Changing a minibinder against a TIGR04255 family protein

The starting design is a 70-residue minibinder that lays three beta strands against its target, a TIGR04255 family protein (possibly just one domain of it). The structures are computed, as is the effect of every sequence change, so nothing here has been measured.

Target sequence: MTYPTRTIALLCELLHPPVPPDPRPIQRLHNEMFEGGQPAYAGFQIGPMGPVLSNPVATPGGVSQVAFLADRLQFREERGSLTHETFAAQVREIAERSTALRSIPVYAGQQIVLRSLVNPKTATDTRTFLRERVFGFGEEMDRLGRSAQLVGLRLGFGPDPNESNAFGLRIESYNQDARSLYIEVQGSFGPIPTQDLATVESNVLRTYDFLVEKVLPFLGHFDRREPSGNDPHAGNDPKDAG

Starting binder: GDKRYIKPFALANRFDEDTVRFIFVFFRIDPDGRVVILDAAMIFADPDVREVEYEFKDGDKTYRTTYRRR

Computed backbone of the complex, before any changes:
């Protein structure tokens, strides 16, 4: 079972050794981007923690920016229209074009956060979906003496022999819409030499692939009308024609 | 390359509301300008942990560094 992904945030940080908060290299970068034509960011400003490149976002409360902090680059795309592929390419472009200008010797690591909403197809209340289908608690939660208004799980995946990065996963009922699950995937990646900045793009794509190829199918496993590994009643309640 | 120019650095940041992350990187820059990562670690700790020590072994030599966060 697959779900259309409704991504509501794409976030990325590239961690580096502290550099002086000098806006001049970023102002120069912004000018160069305009001279080249299609700039990734339309605006330049000096924020309270350093220079910022930004785009206007039509959606109220939306954000599209990269901030150049003393110890990191901080990318934020919230309530905008960027795909994860365009975001990944944009992270790489900014890293490739700013690293030498800011005298950054190495990136210590990269952190990526993807926030998405998913509506289960066979449930209208995701608190009940999580409690009964994913956790299988039934009446056990009644022992807590109060109805839960937020239900969720949090899983951490450390490095293994096949992958040196870590993933974090949070799946929760969504307070703003009872039909939706809030999904947050966090990717944590190790150091990146400055000659290998294509890696920053790849790490965004790998984090998104974990969401689409692992997390969404995992949820789909529980999103069935009658959960069962053996199904002695399959003939009485045909789900799909196949 | 000259291994005596191994450059350690460390930083820490809040990873989430319950966790601080300490990052250690040992690297060198070759004469042609290439950056070589020799070792790195991420150490996750409670928010009240202010200091972490990390040890990098390179053959029979040991490089130890301590990072204290504010």
């Amino acid at each position: 079972m697959t779900y259309p992904t409704r991504t509501i945030a794409l976030l990325c940080e590239l961690l580096h050794p502290p550099v002086p908060p000098d806006p001049r290299p970023i102002q120069r970068l912004h000018n160069e981007m305009f001279e080249g034509g299609q700039p990734a960011y339309a605006g330049f400003q000096i924020g309270p923690m350093g220079p910022v490149l930004s785009n206007p976002v039509a959606t109220p409360g939306g954000v599209s920016q990269v901030a150049f902090l003393a110890d990191r680059l901080q990318f934020r795309e919230e309530r905008g229209s960027l795909t994860h592929e365009t975001f990944a390419a944009q992270v790489r472009e900014i890293a490739e074009r700013s690293t030498a200008l800011r005298s950054i010797p190495v990136y210590a690591g990269q952190q990526i956060v993807l926030r998405s909403l998913v509506n289960p197809k066979t449930a209208t209340d995701t608190r009940t979906f999580l409690r009964e289908r994913v956790f299988g608690f039934g009446e056990e939660m009644d022992r807590l003496g109060r109805s839960a208004q937020l239900v969720g799980l949090r899983l951490g995946f450390g490095p293994d022999p096949n992958e040196s990065n870590a993933f974090g996963l949070r799946i929760e009922s969504y307070n703003q819409d009872a039909r939706s699950l809030y999904i947050e995937v966090q990717g944590s990646f190790g150091p990146i030499p400055t000659q290998d900045l294509a890696t920053v793009e790849s790490n965004v794509l790998r984090t998104y692939d974990f969401l689409v190829e692992k997390v969404l199918p995992f949820l789909g496993h529980f999103d069935r009308r009658e959960p069962s590994g053996n199904d002695p009643h399959a003939g009485n309640d045909p789900k799909d024609a196949g | 390359g000259d291994k005596r120019y191994i450059k350690p650095f460390a930083l820490a940041n809040r990873f989430d509301e319950d966790t601080v992350r300490f990052i250690f990187v040992f690297f060198r820059i070759d004469p042609d300008g290439r950056v070589v990562i020799l070792d790195a670690a991420m150490i996750f700790a409670d928010p009240d942990v202010r200091e972490v020590e990390y040890e990098f072994k390179d053959g029979d030599k040991t490089y130890r560094t301590t990072y204290r966060r504010r």

On the binder's first strand, Phe9 rests against target Pro17, Val106 and Ala108, Leu11 against Leu15, and Phe15 against Gln111 and Gln186. Binder Asp16 and Asp18 form salt bridges with target Arg154. On the second strand, Arg21 hydrogen bonds to target Gln111, while Ile23, Val25 and Phe27 cover a nonpolar patch made of target Pro105, Val106, Ala108 and Pro191. On the third, Val35, Ile37, Ala40 and Met42 run along the target loop from Phe189 to Gln195.

Each step below is made on the working design, meaning the best one so far, and is compared with it.

Step 1 is A40S, which is predicted to strengthen the association relative to the starting design. Serine sits against target Pro191 in much the way the alanine does, adding a hydroxyl but little bulk. Elsewhere, binder Phe9 picks up target Pro18 and binder Phe44 picks up target Ala166. With no new hydrogen bond evident, the benefit may come from a small shift in how the binder seats. A40S is carried forward.

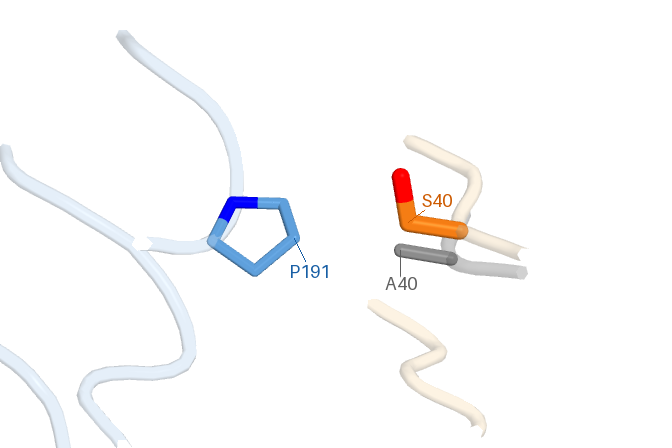
A40S beside target Pro191, with the old side chain in gray, the new one in orange and target residues in blue. Throughout, dashed lines are the polar contacts of just the one model drawn; a bond that most other predictions lack is treated as absent in the text.

Step 2 puts D16Q in the binder, and the prediction is on par with the working design. In this comparison Asp16, on the first strand, only grazes target Arg154 and Gln186. Glutamine makes similarly faint contacts with target Leu155, Gly156, Gly168, Leu169 and Gln186. The negative charge here therefore seems dispensable, at least while binder Asp18 is present. Asp16 stays.

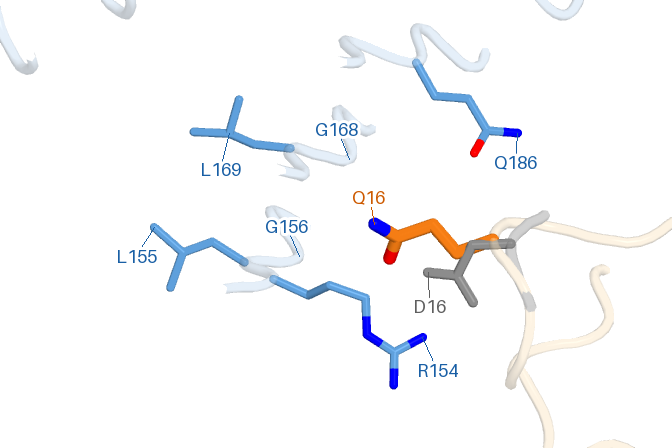
D16Q with target Arg154, Leu155, Gly156, Gly168, Leu169 and Gln186.

In step 3, with F15Y and V25T in place, predicted binding is weaker than for the working design. Binder Phe15 has a backbone hydrogen bond to target Gln111 and lies against Ser188, whereas tyrosine lies against Gln186 instead. On the second strand, threonine keeps the valine's contact with target Pro191 but loses Ala108. Both changes add a hydroxyl to a nonpolar side chain, which can be costly to bury without a partner. Either could be responsible, and neither is kept.

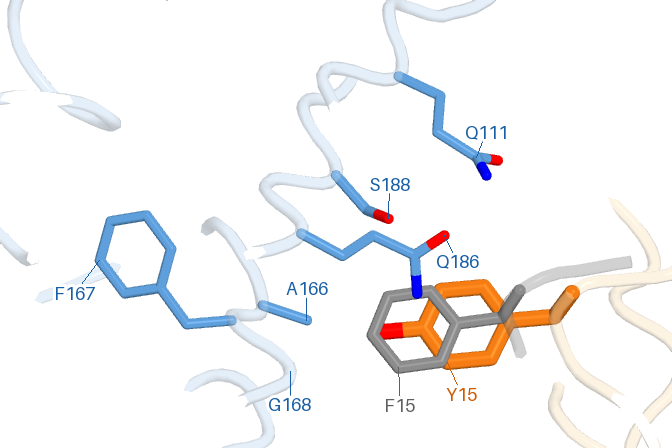
F15Y with target Gln111, Ala166, Phe167, Gly168, Gln186 and Ser188.

Step 4 is the mutant S40E, and modelled binding is greatly diminished. Ser40 fits against target Pro191, but with glutamate there is no reliable placement of the binder to inspect. Since alanine and serine both fit, the likely trouble is a long, charged side chain in a tight spot beside a nonpolar ring. Ser40 stays.

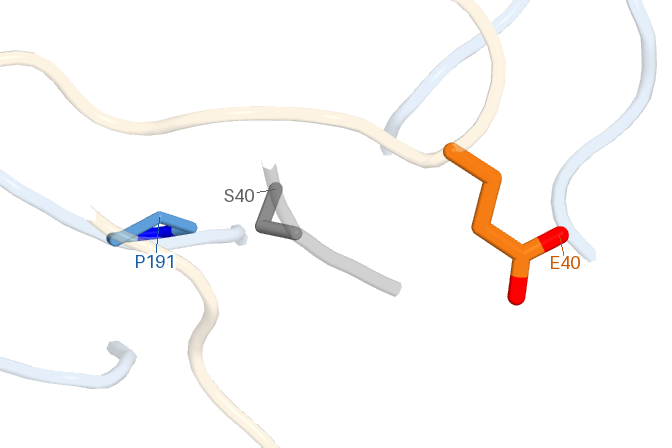
S40E near target Pro191, with the variant laid onto the earlier design's pose.

In step 5, after D18E, R34P and F44Y, the binder shows a large loss in predicted affinity. In the working design, the loop residue Asp18 pairs with target Arg154, and on the third strand Arg34 lies against target Gln195 and Phe44 against Ala166. The variant has no dependable pose. Proline is a natural suspect, since it lacks the backbone NH that strands use for pairing, and here it lands next to binder Val35, which hydrogen bonds to the target. Still, the three changes can't be separated, and all are dropped.

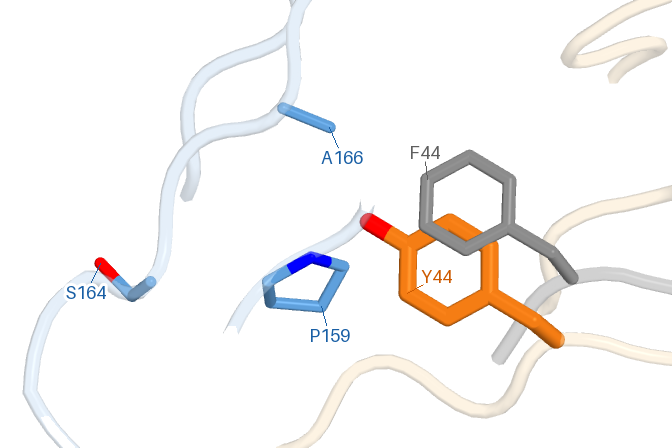
F44Y with target Pro159, Ser164 and Ala166.

Step 6 combines F15W and E53T, which together strengthen the computed association relative to the working design. Tryptophan gives up the backbone hydrogen bond that Phe15 makes to target Gln111, but spreads across Gln111, Gln186, Gly187 and Ser188. A broad, flat ring suits a strand surface where a glycine leaves room. Position 53, on the binder's fourth strand, has no consistent target contact as either residue. That makes the tryptophan the more plausible cause, although it isn't tested alone. Both changes are carried forward.

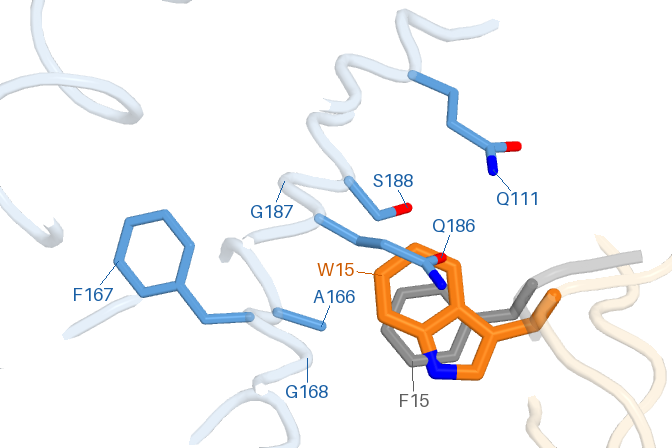
F15W with target Gln111, Ala166, Phe167, Gly168, Gln186, Gly187 and Ser188.

Step 7 puts M42Q in the binder, giving what is likely a far poorer binder than the working design. Met42, on the third strand, leans on target Asn165 and Ser188. Glutamine is about as long, but ends in an amide that needs hydrogen bond partners when buried. It may not find them in this setting, though the pose is too uncertain to check. The change is not kept.

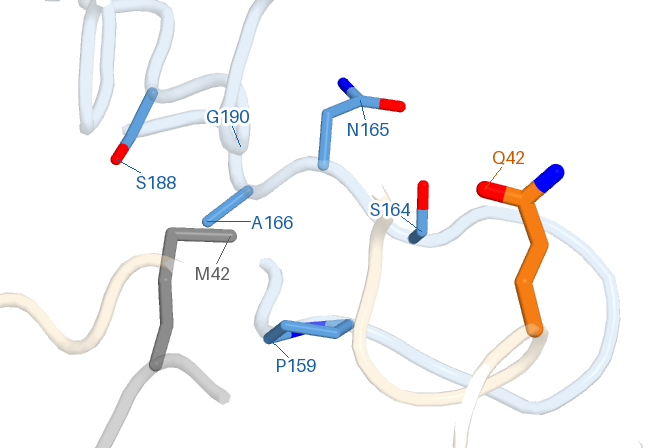
M42Q laid onto the earlier design's pose, near target Pro159, Ser164, Asn165, Ala166, Ser188 and Gly190.

In step 8, with I6V in place, binding is expected to be weaker than for the working design. Position 6 is in a binder loop, and neither isoleucine nor valine touches the target consistently. The contacts don't explain this result. Ile6 stays.

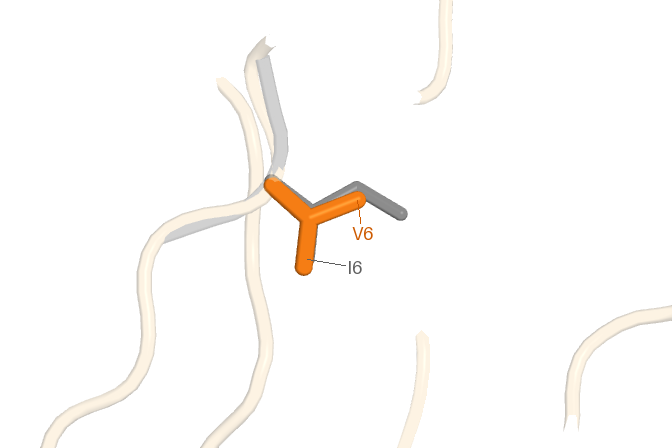
I6V, with no target residue close enough to be drawn.

Step 9 is the triple mutant F9L, D16E and F44V, and predicted binding is diminished. Binder Phe9 covers target His16, Pro17, Pro18 and Ala108, while leucine reaches only Pro17 and Ala108. Glu16 keeps the salt bridge to target Arg154 and adds a hydrogen bond to Gln186, but also brings its charge close to target Glu184. Val44 loses the phenylalanine's contact with target Ala166, and binder Trp15 slips away from target Gln111 and Gly187. Thinner packing and charge repulsion could both contribute. None of the three is kept.

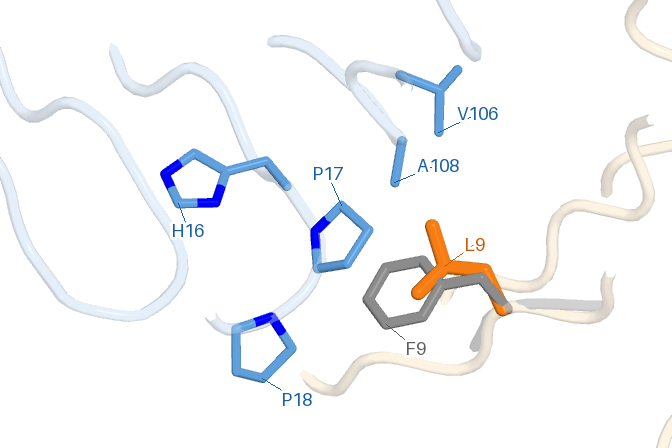
F9L with target His16, Pro17, Pro18, Val106 and Ala108.

In step 10, after L11M, the binder shows a predicted gain in affinity over the working design. Leu11, on the first strand, touches target Leu15. Methionine keeps that contact and also extends to target Asp71. Its longer, unbranched side chain probably fills the space better while staying nonpolar against the leucine. L11M is carried forward.

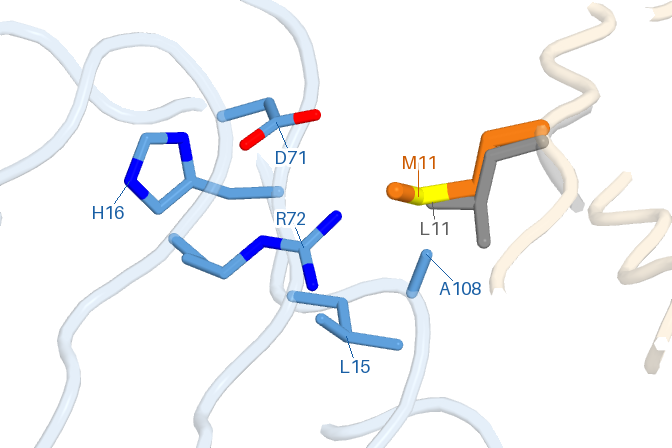
L11M with target Leu15, His16, Asp71, Arg72 and Ala108.

Step 11 is F9H, which leaves the modelled association essentially unaltered relative to the working design. Of the phenylalanine's contacts with target His16, Pro17, Pro18 and Ala108, histidine retains only Pro17. A ring against that proline may be all this position needs. This also suggests that lost contacts at position 9 are not enough to explain step 9. The working design is unchanged.

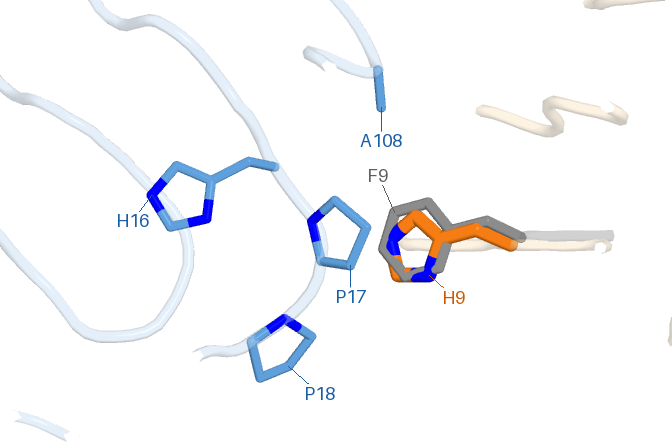
F9H with target His16, Pro17, Pro18 and Ala108.

Step 12 puts M42Q in the binder again, now alongside Met11, and it is likely a far poorer binder than the working design. Met42 rests on target Ser188, and the glutamine variant once more fails to settle into a trustworthy pose. Whatever Met11 contributes, it doesn't offset this change, which is dropped.

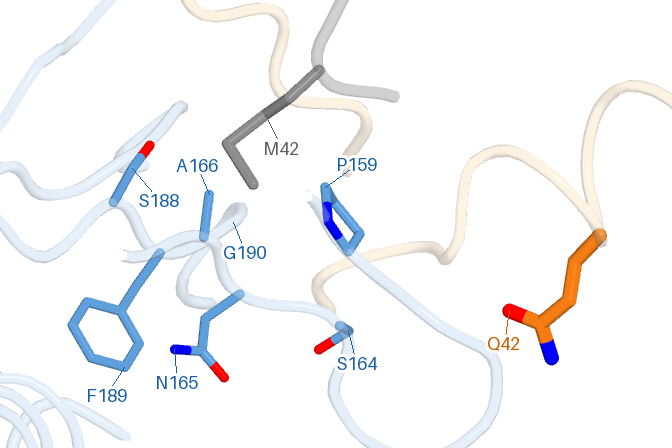
M42Q laid onto the earlier design's pose, near target Pro159, Ser164, Asn165, Ala166, Ser188, Phe189 and Gly190.

In step 13, with D18Y in place, computed binding is far weaker than for the working design. Asp18 makes a salt bridge from its binder loop to target Arg154. Tyrosine removes the charge and adds a bulky ring, and no credible pose remains. The bridge may matter more here than at position 16, or the loop may depend on aspartate for its shape. Asp18 stays.

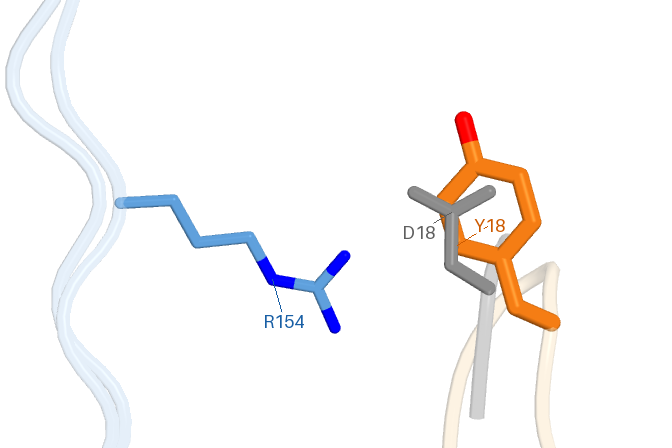
D18Y beside target Arg154.

Step 14 is the triple mutant F9H, R21V and M42Q, and predicted binding is enhanced. His9 again touches only target Pro17. Binder Arg21 hydrogen bonds to target Gln111 and Ser188, whereas valine merely brushes Gln111. Gln42 now sits against target Ser188, as the methionine did, and hydrogen bonds to both its side chain and its backbone. Binder Asn13 also gains hydrogen bonds to target Glu13 and Arg72, and lies against Gln111.

On this same background, F9H alone is neutral and M42Q alone is very damaging, so context clearly matters. One reasonable reading is that removing the long arginine frees Ser188 for Gln42 and makes room around Gln111 for Asn13. R21V is never tried alone, so the credit belongs to the combination. All three changes are carried forward.

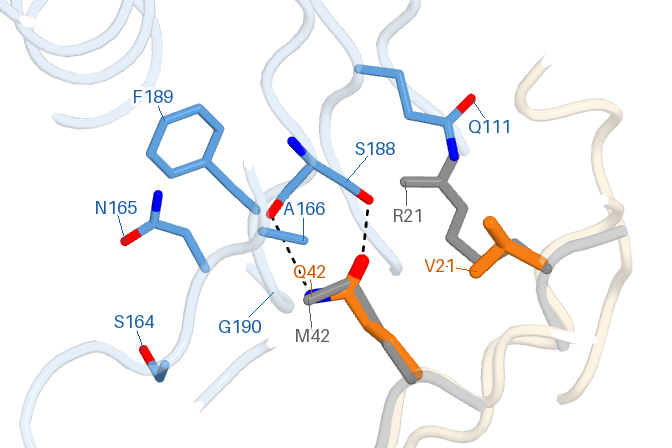
M42Q and R21V with target Gln111, Ser164, Asn165, Ala166, Ser188, Phe189 and Gly190.

In step 15, after I23L, the binder shows a large loss in expected affinity relative to the working design. Ile23 sits on the second strand against target Ala108, and the leucine variant has no well-defined pose. The two residues are the same size, but isoleucine branches nearer the backbone, which favors strands and may fit this spot better. The change is not kept.

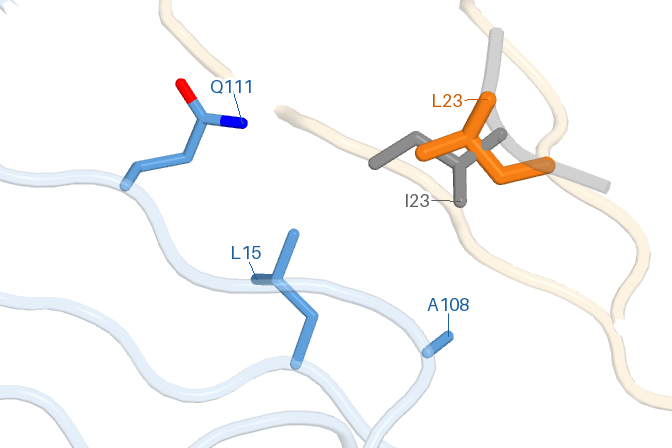
I23L with target Leu15, Ala108 and Gln111.

Step 16 combines I23L, D60G and T65E, which leave the predicted association about where it is in the working design. Here Leu23 trades target Ala108 for Leu15, binder Met11 gains target His16, and binder Gln42 gains target Phe189. Position 60, in a loop, and position 65, on the fifth strand, have no lasting target contact before or after. So leucine can be accommodated at 23, and any preference for isoleucine depends on context. The contacts don't show how the two other changes make up for it. None is carried forward.

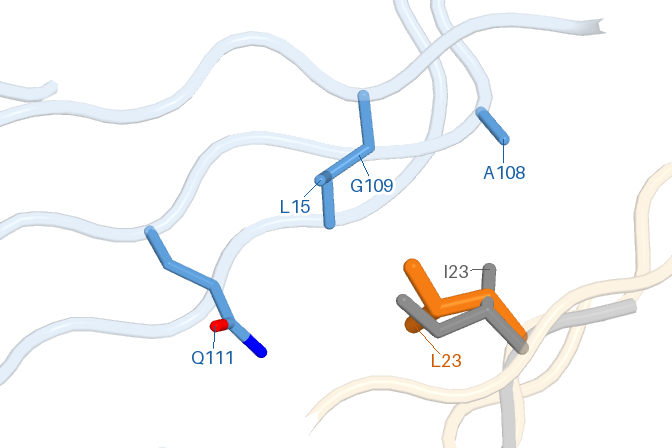
I23L with target Leu15, Ala108, Gly109 and Gln111.

Step 17 puts K3D in the binder, and the prediction is on par with the working design. Neither lysine nor aspartate at this loop position near the N-terminus holds a target contact, which fits with the charge reversal making little difference. Lys3 stays.

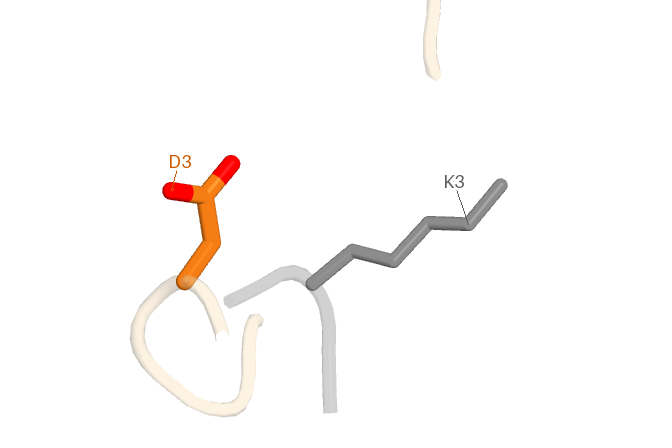
K3D, with the old binder laid onto the new pose and no target residue close enough to be drawn.

The best design overall is the one from step 14, carrying F9H, L11M, F15W, R21V, A40S, M42Q and E53T. It is predicted to bind far better than the starting design, and its interface is modelled with confidence.

Final binder: GDKRYIKPHAMANRWDEDTVVFIFVFFRIDPDGRVVILDSAQIFADPDVREVTYEFKDGDKTYRTTYRRR

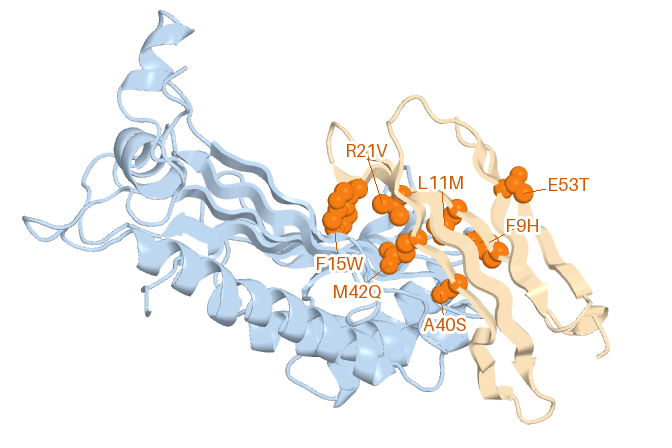
The whole final complex, with the target in pale blue, the binder in pale orange and the side chains that differ from the start as orange spheres.

For this target, the predictions favor a nonpolar strand face over target Pro105, Val106, Ala108, Pro191 and Pro193. Binder Ile23, Val25, Phe27, Val35 and Ile37 supply it, though the last three are never varied. Position 40 does best small, with serine ahead of alanine. On the first strand, the favored residues are methionine at 11, reaching target Leu15 and Asp71, and tryptophan at 15, over target Gln186 to Ser188. Either histidine or phenylalanine serves at 9 against target Pro17, and binder Phe44 covers target Pro159 and Ala166.

The polar side of the predicted interface pairs binder Asp16 and Asp18 with target Arg154, and binder Glu17 with target Arg170. Of the two aspartates, Asp18 looks harder to replace. Binder Asn13 hydrogen bonds to target Glu13, Arg72 and Gln111, and Gln42 to target Ser188, an arrangement that appears with the short valine at 21.

The predictions argue against glutamate at 40, tyrosine at 18, and glutamine at 42 while Arg21 remains. They also disfavor swapping Ile23 for leucine on its own or trimming Ile6 to valine, so even conservative changes need checking in the design that will carry them.